# Fitting a minibinder to a site on DNA polymerase III PolC

A phenylalanine projects from a helix in the middle of this site, offering a nonpolar surface in a neighborhood crowded with arginines. It belongs to the target, a sequence from the PolC-type DNA polymerase III of Propionibacteriaceae that may represent a single domain. The binder is a helical miniprotein of 63 residues. All structures and binding effects described here are predicted by computation, and none has been measured.

Target sequence: MTTFTAIDFETANRERASACSIAAVTMDEEGRVIEEKAHLLHPPAGKDSFHPMNISIHGILPVEVADAPGWEDVVDEYLEMIGDGPVVAHNMAFDFSVWNALAATLGTPTLDGPRLCTYRTAQRLLGWQRGTMKLDQVFRHYFPGETFSHHRADADALACARILVAEIADAGVTLDWLVDAMALPARKAAVR

Starting binder sequence: SAEEAFEEVLELLEEQSKNLSPEAYEYAKEIIKYLAEEYDLDDEEEAEDVPEIVDYILDKLRR

Structure prediction before any mutation:
């Protein structure tokens, strides 16, 4: 119970189920990467148009996902990777909404375990102010002089994982304490 | 509460409007409308999630 899995989705358009990329990083409390996984995804039928604003953010084009697996083809790999450990994202409300929308659209399993959010931890445990807690801002605080390819799912998931370890150390707590004190409650998808 | 969530969303949109192109601003409003239609804002946990999602979306859309 000393590992967690950070995730990051990218979406093709305004619909939360329009996932076109997923990445995950399993990491221990000491910052060691245990496993990394990433896929481009073909979004579900009817939700696979690409909005220009989304493309401008993540750089993923429709042609790049034309032959990619759907979420239904890979979700079990991510669930196995997560196991019974906490799942983390820098804005967990967003990534949880994507997961739930995919589950509702495709009939895939829900995400039922503990969820942590590096944004909430910065804000509510460490006292950071709104406007200072974007992924790249928090990353730069803890890792000055480093960069990462922000808006790529794999790079964002790794940055999120590294930030969680840094936040735990900064607060002087353990991962288990953080799960017990701050994990978001398990709940079914509320809106599709 | 639904009122608190809505007020926070409006504050976020106002704060970020000058950092968004006109096209990004209209897209953000469209996304917020879809969220408001999909979420049960009487559920306190869902009501707390909406402003967080909006903040994330606005961060992705700003220049």
């Amino acid at each position: 119970m000393t590992t967690f899995t950070a995730i990051d989705f990218e979406t093709a358009n305004r619909e939360r189920a329009s996932a076109c990329s997923i990445a995950a990083v399993t990491m221990d409390e000491e910052g060691r990467v245990i496993e990394e996984k990433a896929h481009l995804l073909h979004p579900p039928a009817g939700k696979d148009s690409f909005h220009p604003m989304n493309i401008s953010i993540h750089g993923i084009l429709p042609v790049e996902v034309a032959d990619a697996p759907g979420w239904e083809d890979v979700v079990d790999e991510y669930l196995e990777m997560i196991g019974d450990g906490p799942v983390v994202a820098h804005n967990m409300a967003f990534d949880f909404s994507v997961w739930n929308a995919l589950a509702a659209t495709l009939g895939t399993p829900t995400l039922d375990g503990p969820r942590l959010c590096t944004y909430r931890t910065a804000q509510r445990l460490l006292g950071w102010q709104r406007g200072t807690m974007k992924l790249d801002q928090v990353f730069r605080h803890y890792f000055p002089g480093e960069t990462f390819s922000h808006h790529r799912a794999d790079a964002d998931a790794l940055a999120c994982a590294r930030i969680l370890v840094a936040e735990i150390a900064d607060a002087g707590v353990t991962l288990d304490w953080l799960v017990d004190a701050m994990a978001l409650p398990a709940r079914k998808a509320a809106v599709r | 509460s639904a009122e608190e969530a809505f007020e926070e969303v409006l504050e976020l949109l106002e704060e970020q409007s000058k950092n968004l192109s006109p096209e990004a601003y209209e897209y953000a409003k469209e996304i917020i409308k879809y969220l408001a239609e999909e979420y049960d804002l009487d559920d306190e946990e869902e009501a707390e999630d909406v402003p967080e999602i909006v903040d994330y979306i606005l961060d992705k859309l700003r220049r």

In the starting model, the binder's third helix lies across that phenylalanine, Phe94, and its second helix runs past the target's Arg14 and Arg16. The first helix reaches the target's Arg130. Each mutant is made from, and compared with, the parent sequence, meaning the best design found up to that point. Mutations always refer to the binder.

## The target's Arg16, Ala93 and Met53

L35V, in the second helix, is expected to hurt binding. The binder's Leu35 rests against the target's Arg16, whereas valine only grazes it. Arginine has a stretch of nonpolar carbons below its charged tip, and the shorter valine probably cannot reach them as well. The parent sequence keeps its leucine.

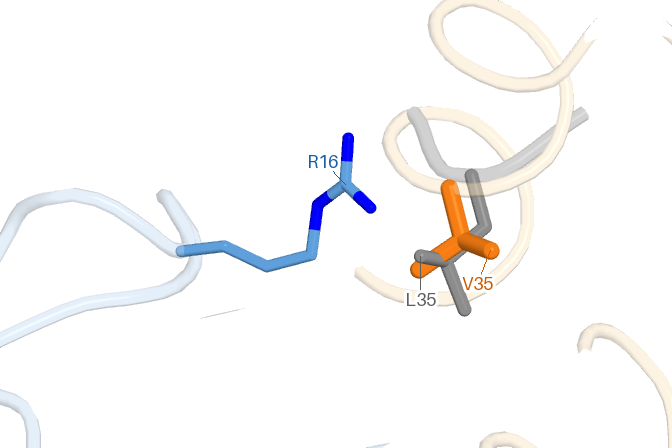
L35V beside the target's Arg16, with the old side chain in gray, the new one in orange and target residues in blue. Dashes in these pictures mark polar contacts in a single prediction; the description keeps to bonds found in a majority of the models.

The prediction for D49V, in the third helix, is also that it hurts. The binder's Asp49 lies against the target's Ala93 and forms a salt bridge, a pairing of opposite charges, with Arg187. Valine cannot pair with arginine and makes little contact with the alanine, so it seems to give up a charge interaction for nothing in return. The binder's Leu35 and Arg62 also lose their packing on the target. Asp49 stays.

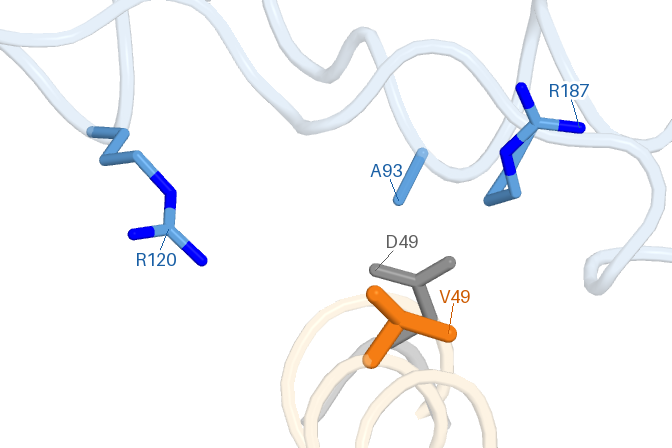
D49V with the target's Ala93, Arg120 and Arg187.

Near the end of the same helix, L61V is expected to hurt as well. The binder's Leu61 makes a nonpolar contact with the target's Met53, but the mutant cannot be placed on the target with confidence. Valine's shorter reach and weaker preference for helices are possible causes, though there is no reliable model to check them against. The mutation is dropped.

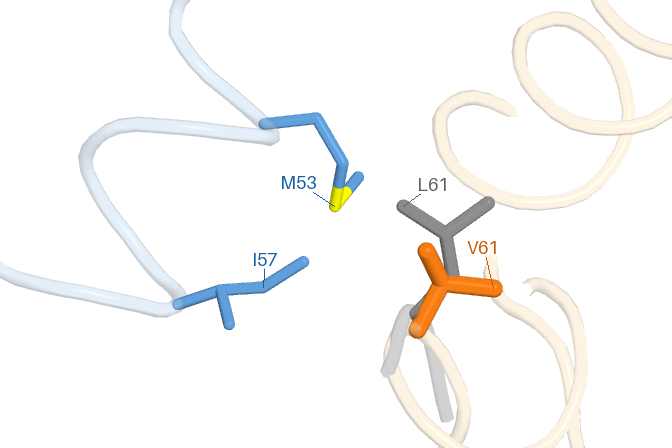
L61V with the target's Met53 and Ile57.

## Around the target's Phe94 and Arg130

Together, E38D, E45K and Y56R are expected to hurt badly. In the parent sequence, Glu38 and Glu45 pair with the target's Arg16 and Arg187, respectively, and Tyr56 lies against the target's Asn91 and Phe94. The mutant shortens one acid, reverses the charge of the other and replaces an aromatic ring with a positive side chain. Adding positive charge near so many arginines is plausibly unfavorable, but the binding arrangement is uncertain and no single mutation can be blamed. None is kept.

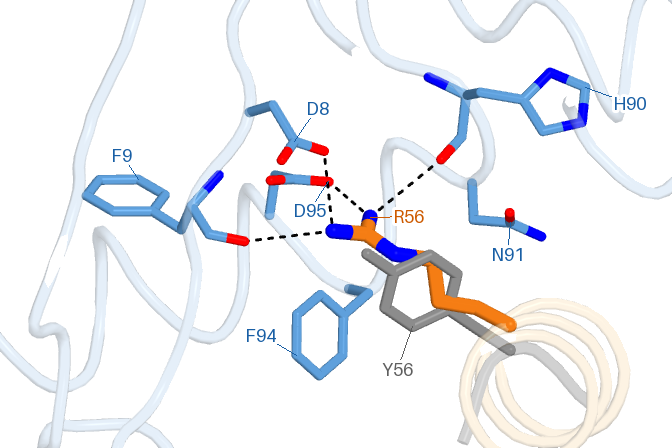
Y56R with nearby target residues, including Phe9, Asn91, Phe94 and Asp95.

I57Y, in the third helix, is expected to help. The binder's Ile57 has no consistent contact with the target, while tyrosine reaches the target's Phe94. The larger ring probably covers nonpolar surface that isoleucine leaves open. Elsewhere, the binder's Asp49 gains a salt bridge to the target's Arg120 and Lys60 gains one to the target's Asp156, although the binder's Ile31 slips off the target's Arg14. This mutant becomes the parent sequence.

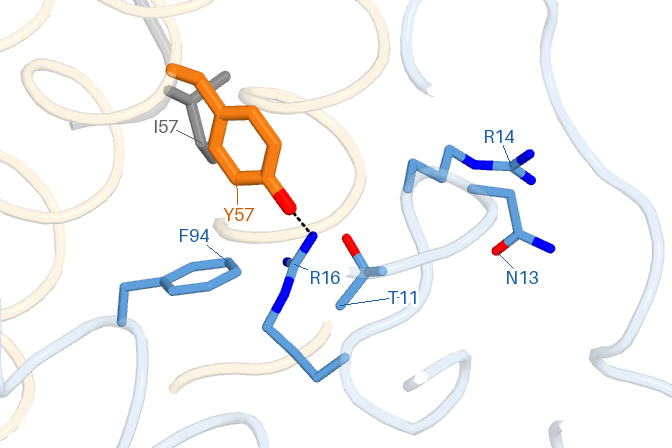
I57Y with the target's Phe94, Thr11, Asn13, Arg14 and Arg16.

In the first helix, the prediction is that L12W helps too. The binder's Leu12 touches the target's Arg130, and tryptophan extends that contact to Gly131. A broad, flat ring suits both partners, since it can lie along an arginine and approach the backbone where glycine leaves room. The benefit may also come from the third helix, where Glu48 now pairs with the target's Arg124, and Glu52 settles against the target's Asn91 and hydrogen bonds to the backbone of Met92. Trp12 joins Tyr57 in the parent sequence.

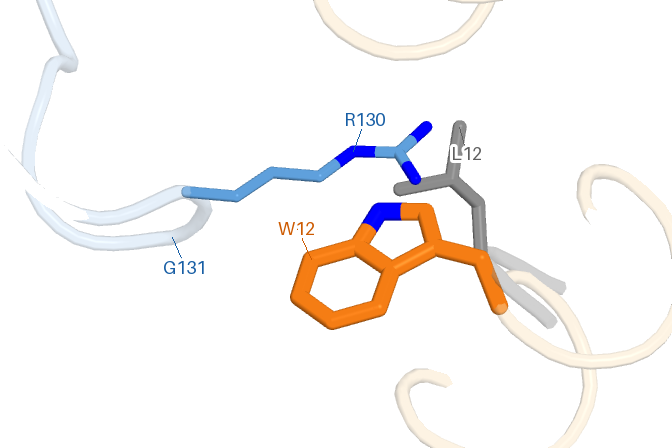
L12W with the target's Arg130 and Gly131.

Y56T is expected to hurt considerably. Like the binder's Tyr56, threonine touches the target's Asn91 and Phe94, and it even adds a hydrogen bond to Asn91. Elsewhere some contacts appear and others vanish, including those just gained by the binder's Glu52. The contacts alone do not explain so large a setback. A likely reason is that a small side chain can touch the same neighbors as a ring while burying much less surface. Tyr56 is retained.

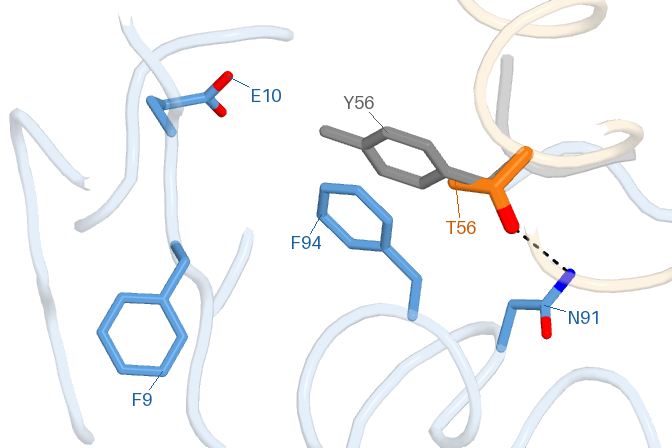
Y56T with the target's Phe9, Glu10, Asn91 and Phe94.

A large penalty is predicted for the combination of E38D, I53S and R62E, which hurts enough to be discarded. In the parent sequence, Glu38 now only brushes the target's Arg16 and Arg192, Ile53 sits on the target's Ala93 and Phe94, and Arg62 lies against the target's Lys134 despite their like charges. No dependable complex emerges for the mutant. Putting a small polar serine into the nonpolar center is a reasonable suspect, but its effect cannot be separated from the other mutations.

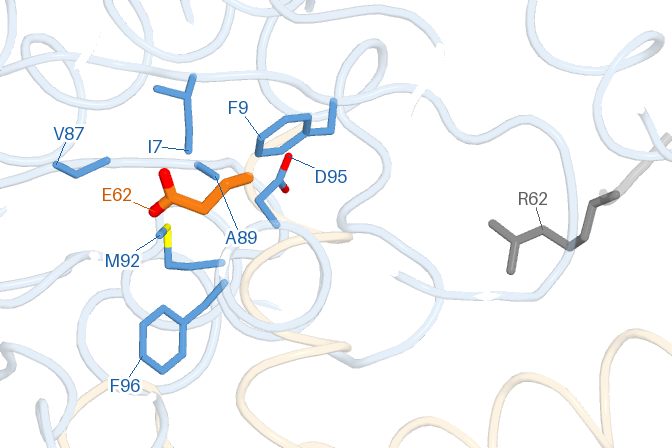
R62E, with the mutant laid onto the parent's pose and target residues including Phe9, Met92, Asp95 and Phe96.

Y56W is expected to make little difference. Tryptophan preserves the tyrosine's packing against the target's Asn91 and Phe94 and also reaches the target's Ile57. Considered alongside the threonine mutant, this suggests that binder position 56 needs a large ring, and that tyrosine is already large enough. The parent sequence is unchanged.

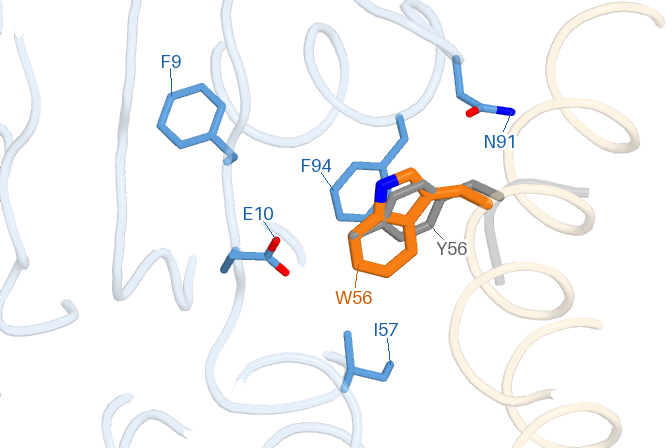
Y56W with the target's Phe9, Glu10, Ile57, Asn91 and Phe94.

## The target's Asn54 and Tyr119

Introducing Y27D, D55W and K60H at once is expected to hurt severely. The binder's Tyr27 packs against the target's Arg14, His51, Met53 and Asn54, with hydrogen bonds to Asn54 and the Arg14 backbone. On the third helix, Asp55 hydrogen bonds to the target's Tyr119 and pairs with Arg130, while Lys60 touches the target's Ile57 and pairs with Asp156. Each replacement removes a ring or a charge used in those contacts. The mutant has no trustworthy placement and the individual costs are unknown, so all three original residues remain.

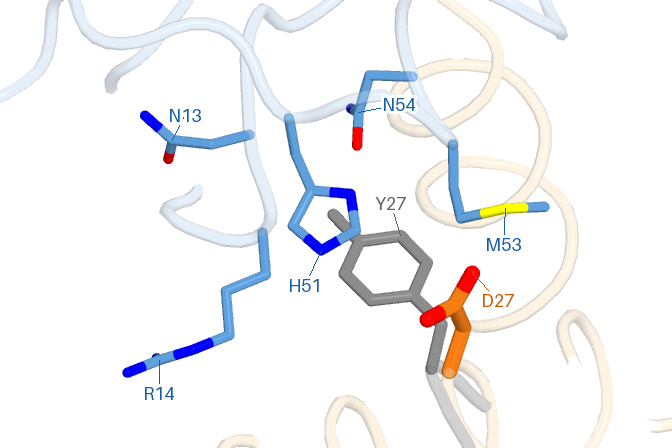
Y27D, with the mutant laid onto the parent's pose beside the target's Arg14, His51, Met53 and Asn54.

With Y57W, predicted binding stays about level. The binder's tryptophan holds the tyrosine's contact with the target's Phe94 and adds one with Asn54, while gains and losses are scattered over the rest of the interface. Either ring apparently supplies the reach that isoleucine lacks. Tyr57 stays in the parent sequence.

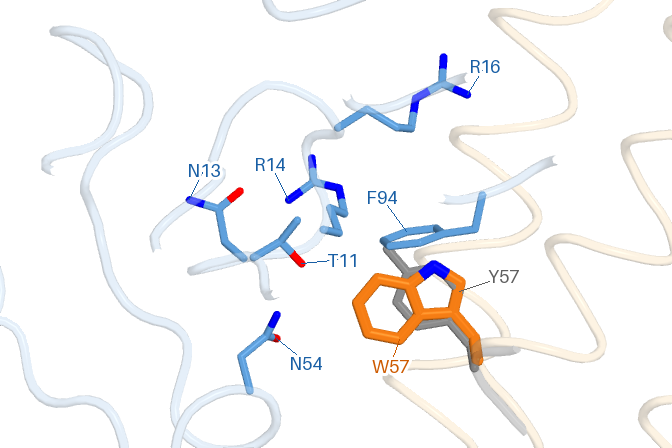
Y57W with target residues including Arg14, Asn54 and Phe94.

D55E is expected to hurt. Like the binder's Asp55, glutamate packs against the target's Tyr119 and Arg130 and forms a salt bridge with the arginine, but the hydrogen bond to Tyr119 disappears. The extra carbon probably carries the acidic group past the point where it can serve both partners. Preserving charge does not guarantee preserving geometry, and the aspartate is kept.

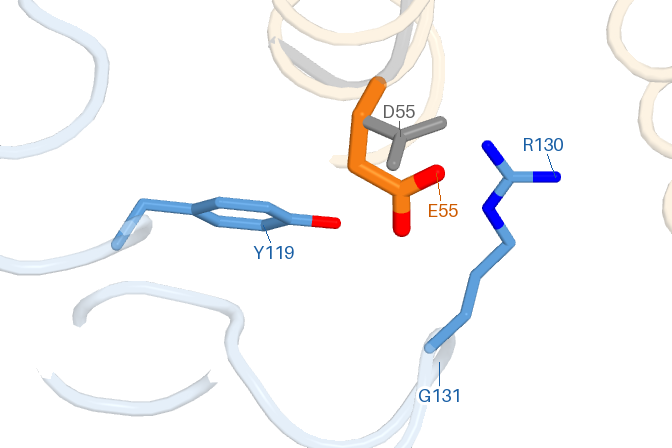
D55E with the target's Tyr119, Arg130 and Gly131.

## The target's positively charged rim

The mutant carrying Y34D, E45D and R62S is expected to help. In the second helix, Tyr34 rests on the target's Arg14, and aspartate turns that contact into a salt bridge. At binder position 45, both acids touch the target's Pro185. Near the binder's end, serine barely reaches the target's Lys134, removing the close approach of positive charges that Arg62 creates. The binder's Ile31 also returns to the target's Arg14, while Tyr27 loses its packing on the target's Asn54. Better charge matching is a plausible explanation, though no mutation can take the credit alone. All three enter the parent sequence.

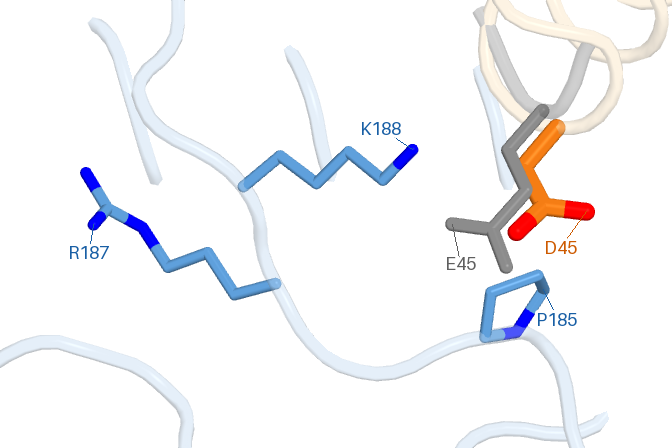
E45D with the target's Pro185, Arg187 and Lys188.

E48Q is expected neither to help nor to hurt appreciably. The binder's Glu48 forms salt bridges with the target's Arg120 and Arg124, while neutral glutamine makes a hydrogen bond to Arg124. The charge may be dispensable because the binder's Asp49 and Glu52 already supply acids nearby. Glu48 remains.

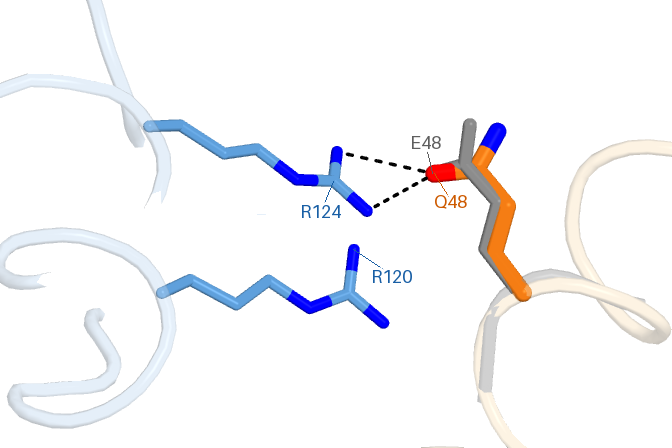
E48Q with the target's Arg120 and Arg124.

Little net change is predicted for Y27F, E38K and E48R together. The binder's Phe27 keeps the tyrosine's packing on the target's Arg14, His51 and Met53, but lacks the hydroxyl to bond with Asn54. Lys38 gives up the glutamate's salt bridge to the target's Arg16. Arg48 trades its predecessor's salt bridges for contact with the target's Leu184, close to the like charges of Arg115 and Arg120. The binder's Ser62 gains a hydrogen bond to the target's Lys134, while several other contacts fade. These changes do not readily explain a neutral result, and opposing effects may cancel. The parent sequence stands.

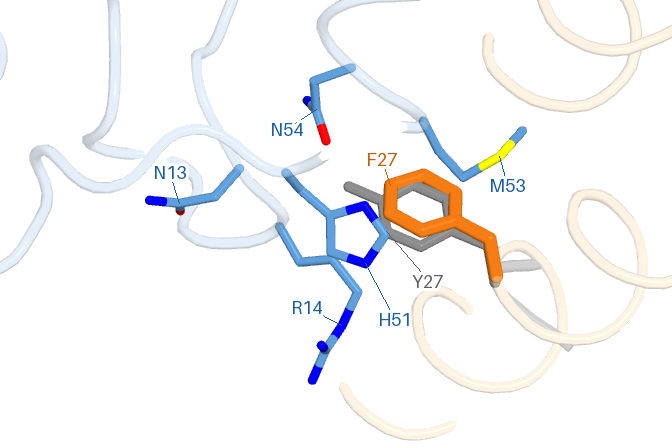
Y27F with the target's Asn13, Arg14, His51, Met53 and Asn54.

## The whole interface

The best design carries L12W, Y34D, E45D, I57Y and R62S. It is expected to bind far better than the starting design, and its interface is modelled with confidence.

Final binder sequence: SAEEAFEEVLEWLEEQSKNLSPEAYEYAKEIIKDLAEEYDLDDEDEAEDVPEIVDYYLDKLSR

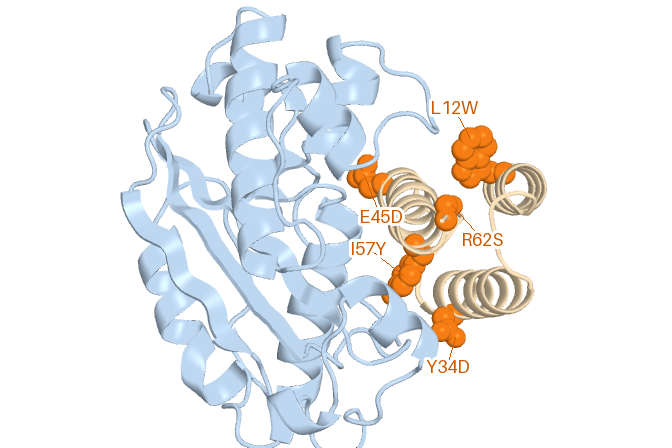
The final complex, with the target in pale blue, the binder in pale orange and side chains that differ from the start as orange spheres.

At the center, the predictions favor generous nonpolar coverage of the target's Phe94 by binder positions 53, 56 and 57. Isoleucine occupies the first, and tyrosine and tryptophan perform similarly at the other two. Farther out, they favor tryptophan at binder position 12, against the target's Arg130 and Gly131, and leucine over valine at positions 35 and 61. The ring at binder position 27 lies against the target's Arg14, His51 and Met53, although it is only ever changed alongside other residues.

Around this center, the predictions favor acids facing the target's arginines. The clearest cases are the binder's Asp49, near the target's Arg120, and Asp55, whose length suits the target's Tyr119 and Arg130. The binder's Glu52 is also well connected, and Asp34, Asp45 and Ser62 are supported as a group. Binder positions 38 and 48 appear more tolerant. The changes to avoid, by these predictions, are shrinking the ring at binder position 56, shortening the leucines at 35 and 61, replacing Asp49 with a nonpolar residue and lengthening Asp55.